Interviewer: How does a small protein grip a site where greasy side chains, charged groups and a strand's backbone all need different partners?

Designer: That is the problem posed by C-type lectin domain family 17, member A-like, from Pecten maximus. All structures and binding effects here are computed rather than measured, and may be mistaken.

Interviewer: The target sequence is: MTADEGLVFCDSINATLVRIDNTQENTFLASEMTKKDIQYIWLAANDRAVEGEWVWGPGDEVLNGLWQSGEPNDDYGEDCGVLKRTRQEWNDLNCLDQRPYAVCEARF

The starting minibinder, with 74 residues, is: QKELEATVEEKGGIITIRIFEGKKLKMKIRLRKVYPNAKIPEVIPPGKGKVIIMFPFDEDEEDELEVIEVIVVQ

Folding the sequences together gives this model.
Amino acid sequence: MTADEGLVFCDSINATLVRIDNTQENTFLASEMTKKDIQYIWLAANDRAVEGEWVWGPGDEVLNGLWQSGEPNDDYGEDCGVLKRTRQEWNDLNCLDQRPYAVCEARF
Amino acid sequence: QKELEATVEEKGGIITIRIFEGKKLKMKIRLRKVYPNAKIPEVIPPGKGKVIIMFPFDEDEEDELEVIEVIVVQ
């Protein structure tokens, strides 16, 4: 599903796309992706408001992510963050890419 | 930090997710399976202050779930 489709779905259950707060969570999510044969999941990370400024959305909390080497590369139109199963690293993808899965997070 | 717990139940094609803080219900989510073979979401063990819900969406619509109720307890 696209990043916006994932965001709308998570919002429908009063949640957001997943944020990764630390390396332990990153490893845990990648392990679950391997068990389910999932290649990419959408993260709440994006630079849609200001190109090159990555934040956790919804909102504007600035982040310093666990990016794959050379990422984010600021390729035109790649404004949405994903966790890759391979090497458990983050990448930026076009927000209209349909390959990633949605993972939701509820905070309390 | 308070620890969150979650339960997931399925009965009659309705999936009920409940999220607790201690004994206090914080959120209830009810989902209807659009198709009888839809997989149940995994609710990943609560971290402090959050719960991660991993939906089993694949490229076909057999895993489609319809949101029928969301209750948030303030």

How do they meet?

Designer: The binder's fifth strand and the loop before it form backbone hydrogen bonds with target C104, A106 and F108. Neighbouring strands cover target F108, I13 and a helix bearing F28 and E32.

Interviewer: In the model, does K26R+V67T tighten or loosen the complex?

Designer: It loosens it greatly, leaving no reliable pose. Binder K26 originally rests on target F108, and V67 on I13. Threonine's hydroxyl may suit that greasy contact poorly, but the substitutions are not separated. The start remains the running best.

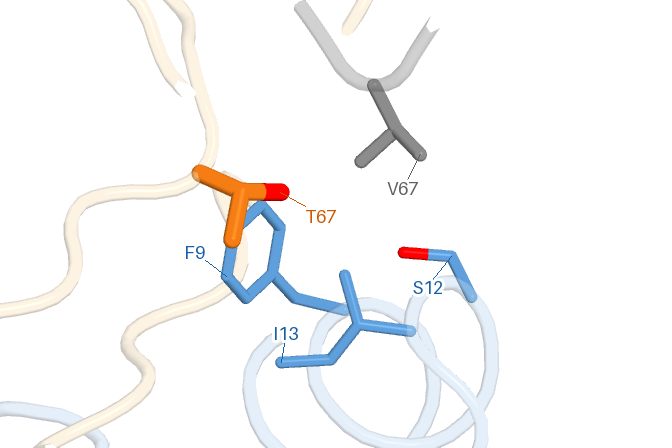
V67T near target F9, S12 and I13, overlaid on the earlier pose, with the old side chain gray, the new orange and the target blue. Throughout, dashed lines are the polar contacts of just the one model drawn; the text follows the consensus of the predictions, so the two can differ.

Interviewer: Would L4V+M54F be a predicted gain or loss?

Designer: A large loss, with no trustworthy placement. Valine shortens binder L4, which touches target F108. A rigid ring replaces flexible M54 and may crowd target E32, K36 and V103.

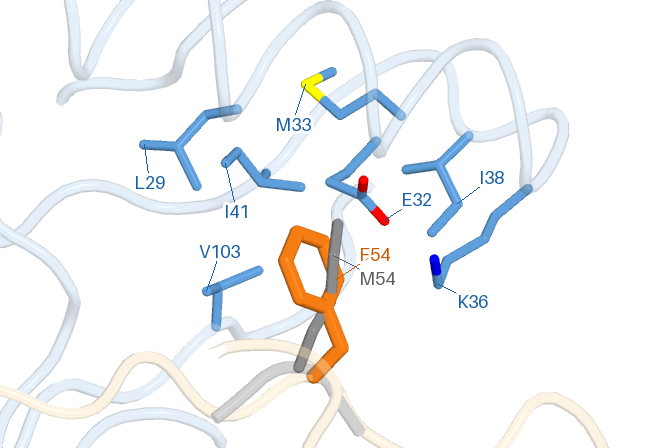
M54F with target E32, K36 and V103.

Interviewer: Compare K50R+F55Y with the running best: which is predicted to bind more tightly?

Designer: The running best, by far. At binder position 50, arginine keeps the salt bridges to target E25 and E105 but loses the one to D21. Tyrosine 55 gains a backbone bond to target A102 but leaves I13 and C104. Both sites seem sensitive to shape.

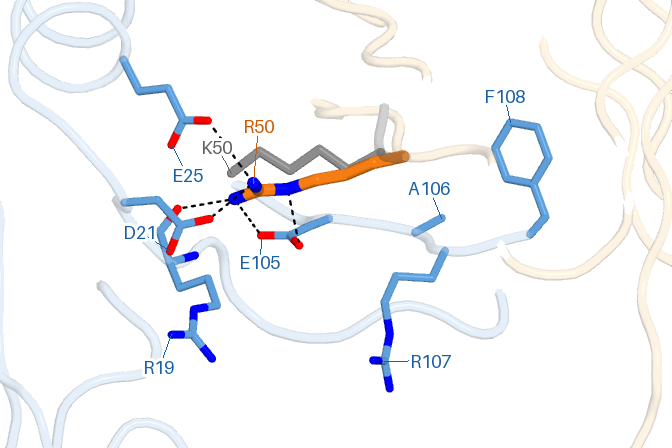
K50R with target D21, E25 and E105.

Interviewer: In which direction does K26E+M54T push predicted binding?

Designer: Sharply downward, and the pose becomes uncertain. Glutamate reverses the binder's charge beside target F108, while small, polar threonine may fill methionine's place against target V103 poorly.

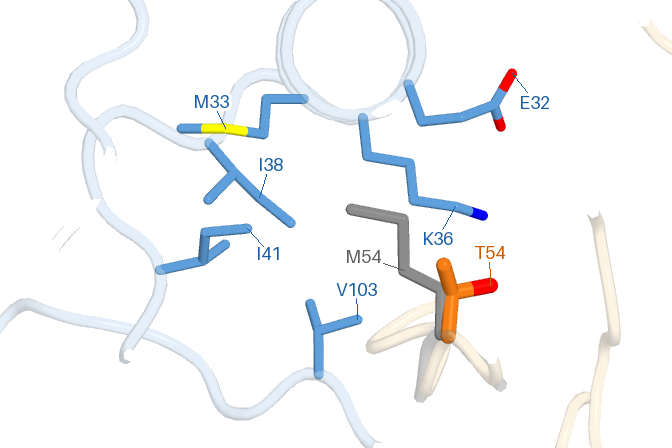
M54T with target E32, K36 and V103.

Interviewer: Would E21R+G49D likely compromise the binder's hold?

Designer: Unlikely; the predicted hold tightens, making this the running best. Binder position 21 goes from no lasting contact to grazing target F108, and D49 retains glycine's backbone bond to that residue. These contacts hardly explain the gain.

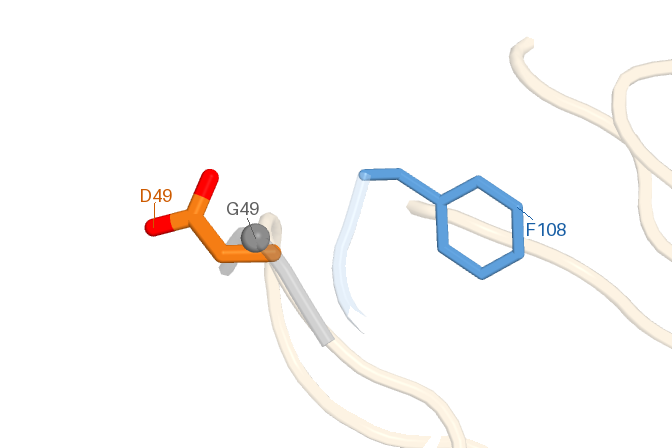
G49D beside target F108.

Interviewer: Assess whether K26R+P46L is likely to gain or lose affinity.

Designer: It is predicted to gain, and both substitutions carry forward. Binder R26 lies on target F108 as lysine does. L46 reaches target E25 and F28, where proline has no steady contact. Covering that ring plausibly helps, although binder I52 leaves target V18. Arginine's acceptability here also casts suspicion on V67T in the first round.

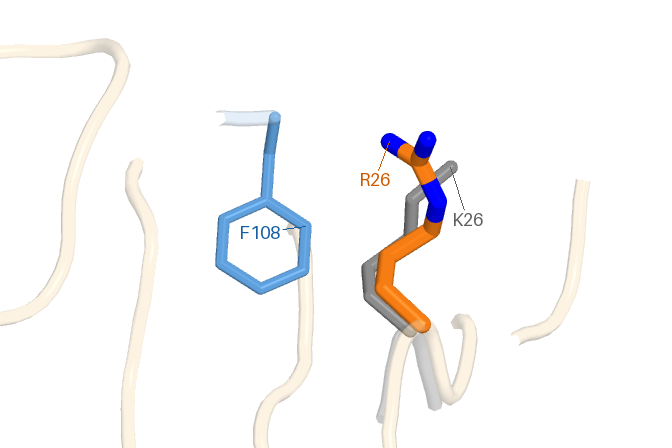
K26R beside target F108.

Interviewer: Does M54I+E59P tighten or loosen the modelled complex?

Designer: Neither; it is about unchanged, so the running best stands. In this design, binder M54 touches target E32 and V103, and isoleucine adds K36. P59 merely brushes target Y101, where glutamate makes no lasting contact.

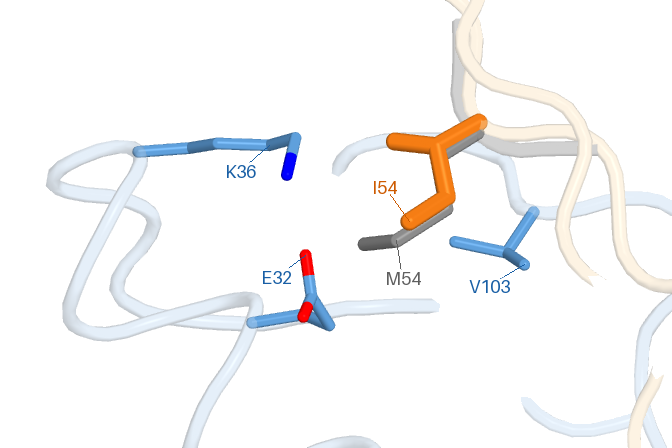
M54I with target E32, K36 and V103.

Interviewer: Would V51P+V70L be a gain or a loss in the prediction?

Designer: A large loss. Binder L70 still meets target I13, and P51 keeps a backbone bond to A106, but D49 loses its bond to target F108. Proline has no amide hydrogen and restricts the backbone, so it may distort the strand pairing.

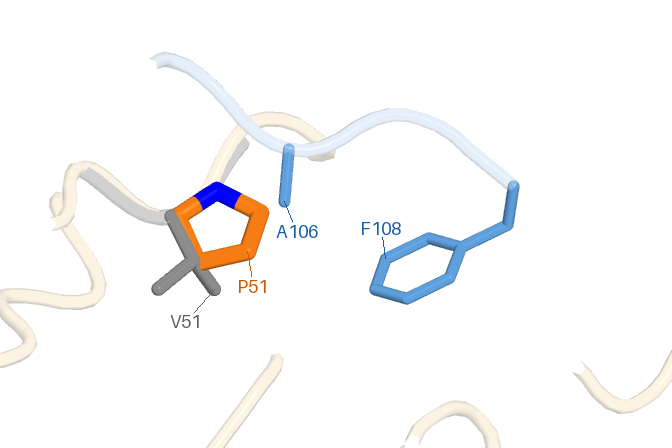
V51P with target A106 and F108.

Interviewer: Which should bind more tightly, L4S+D49N or the running best?

Designer: The running best, by a wide predicted margin. Binder N49 keeps the backbone bond and S4 still touches target F108, but M27 slips off that ring, even as R21 settles against it. Small, polar serine may weaken the greasy enclosure, while asparagine removes a negative charge near target R107.

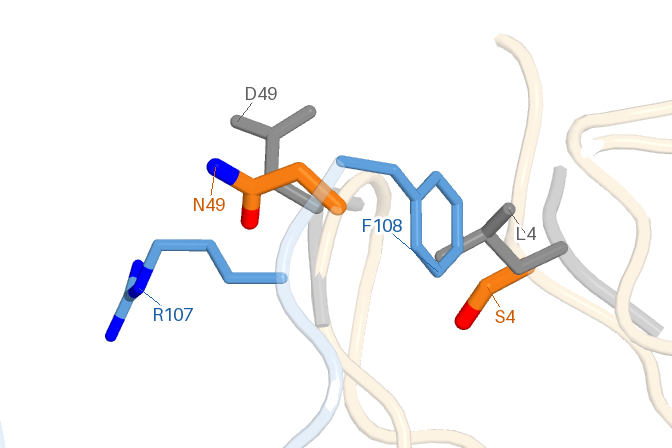
D49N and L4S with target R107 and F108.

Interviewer: Which way does V51N+V72L move computed binding?

Designer: Downward. Binder N51 loses valine's backbone bond to target A106 and its contact with F108, only skimming E105 and A106. L72 preserves the contact with target N14, so position 51 looks the likelier cause.

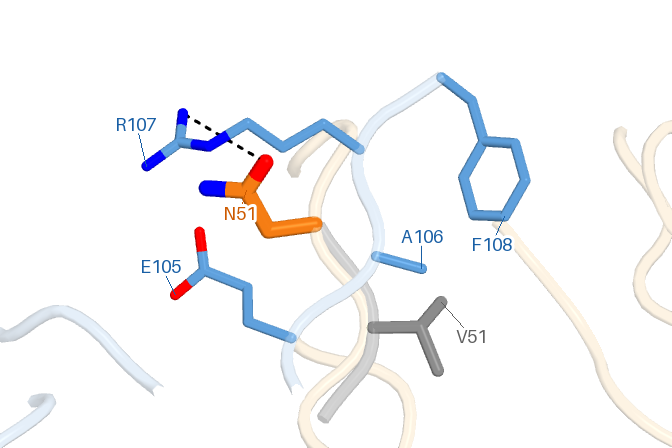
V51N with target E105, A106 and F108.

Interviewer: Is R26F+E42D likely to compromise the hold?

Designer: Unlikely; the predicted hold stays about level, and the pair is not kept. Binder F26 still covers target F108. The shorter D42 retains its salt bridge to target K36, with less packing. Elsewhere, binder D49 gains a bridge to target R107, while M27 leaves A106 and F55 leaves C104, so the changes may offset.

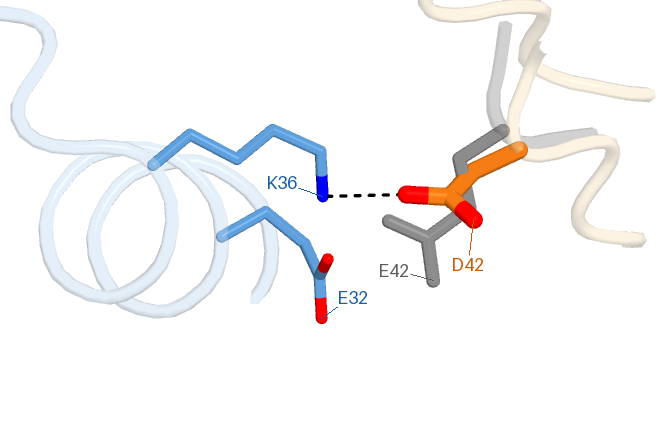
E42D with target E32 and K36.

Interviewer: Is R21L+V70M expected to gain or lose affinity?

Designer: It is expected to lose. Binder L21 gives up arginine's faint contact with target F108, while M70 extends from target I13 to N14. Binder D49 again bridges to target R107. The contacts offer no clear explanation.

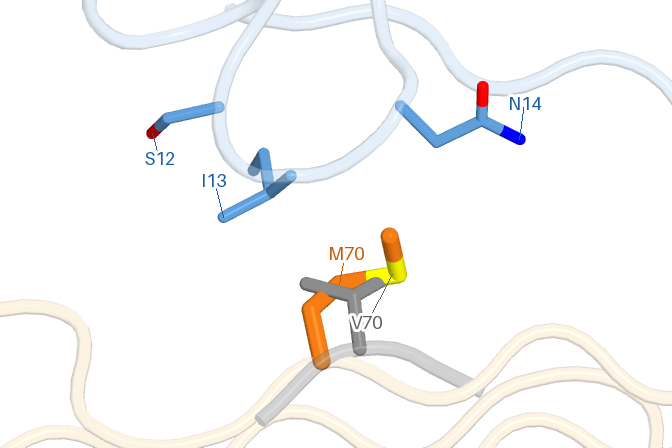
V70M with target I13 and N14.

Interviewer: Does M54I+P56E tighten or loosen the computed complex?

Designer: It tightens it and becomes the running best. Binder I54 again adds target K36, and E56 lies against that lysine, whereas proline only grazes Y101. Binder F55 gains a backbone bond to target A102 and D49 bridges to R107, though E62 nears the like-charged target E5. Since M54I with E59P is neutral, I suspect removing proline helps the strands pair, but P56E never appears alone.

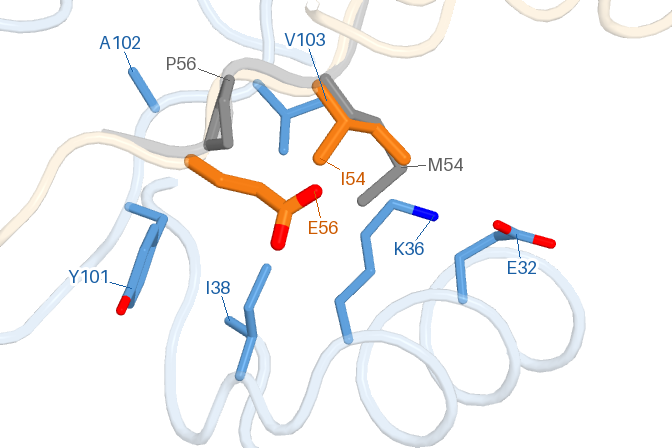
M54I and P56E with target E32, K36, A102 and V103.

Interviewer: Would I19R+K50L be a modelled gain or loss?

Designer: A large loss, with no dependable pose. Leucine cannot reproduce binder K50's salt bridges to target D21, E25 and E105, or its hydrogen bond to the backbone of target R19. Meanwhile, arginine replaces a hydrophobic binder side chain against target F108. Either could be costly.

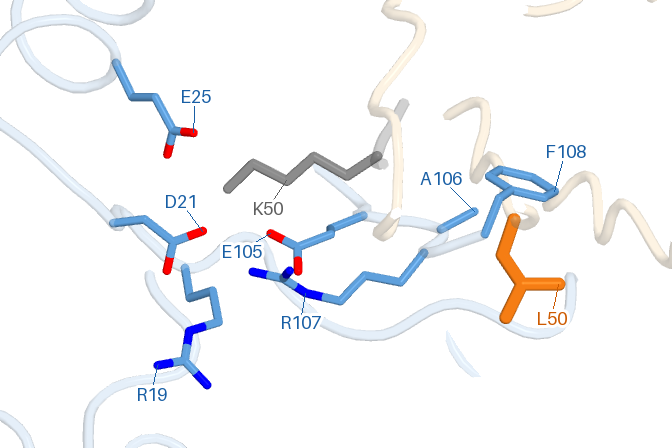
K50L near target R19, D21, E25 and E105, overlaid on the earlier pose.

Interviewer: Between I53K+F55D and the running best, which has the tighter predicted binding?

Designer: The running best, by a long way. Binder K53 keeps the backbone bond to target C104 and reaches F9. D55 loses phenylalanine's packing on target F9, I13 and C104, along with the A102 bond. Two charges probably suit this greasy patch badly.

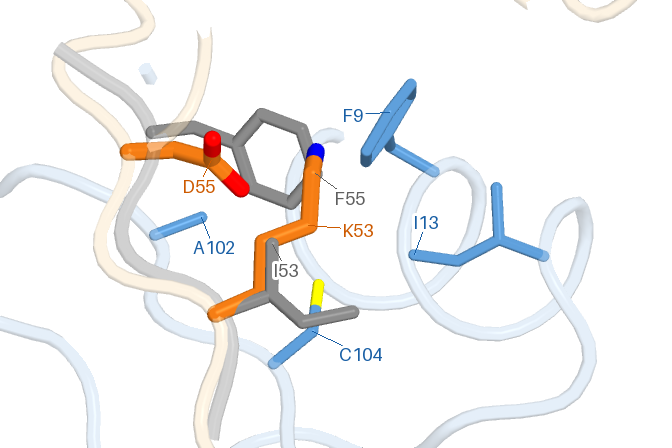
F55D and I53K with target F9, I13, A102 and C104.

Interviewer: Where does L4I+L46T push predicted binding?

Designer: Downward, so the running best stays. Binder I4 still touches target F108. T46 hydrogen-bonds to target E25 but abandons F28, and D49 loses its bridge to R107. The new bond, even with extra contacts from binder I52, apparently cannot compensate.

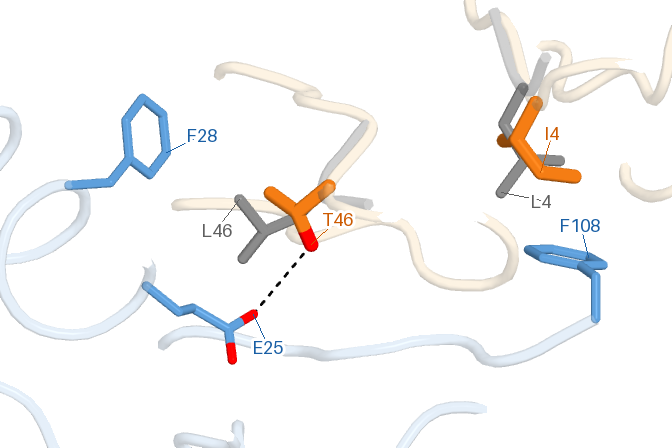
L46T and L4I with target E25, F28 and F108.

Interviewer: Which design is best overall?

Designer: The one carrying E21R+K26R+P46L+G49D+M54I+P56E, predicted to bind far better than the start, with a confidently modelled interface.

Its sequence is: QKELEATVEEKGGIITIRIFRGKKLRMKIRLRKVYPNAKIPEVIPLGKDKVIIIFEFDEDEEDELEVIEVIVVQ

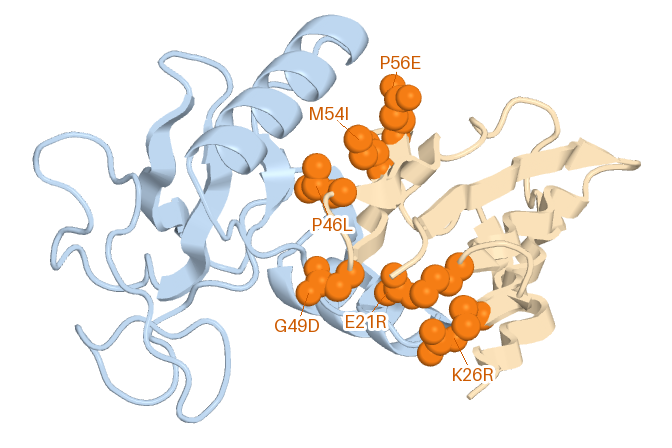
The final complex, with the target pale blue, the binder pale orange and side chains that differ from the start as orange spheres.

Interviewer: What does this target want from a binder?

Designer: With the caution that substitutions come in pairs, the predictions favor an unbroken run of backbone bonds from binder positions 49, 51, 53 and 55 to target F108, A106, C104 and A102. They favor hydrophobic binder residues L4, I19, M27 and V51 around target F108, with arginine or phenylalanine tolerated at 26. Binder F55, V67 and V70 cover the patch around target I13, L46 covers F28, and isoleucine or methionine at 54 meets V103.

For charge, they favor binder K50 among the target's acids, aspartate at 49 near target R107, and acidic residues at 42 and 56 near target K36. They disfavor proline in the pairing strand, small polar or charged replacements on the greasy patches, phenylalanine at 54, and replacing K50 or F55, even with close relatives.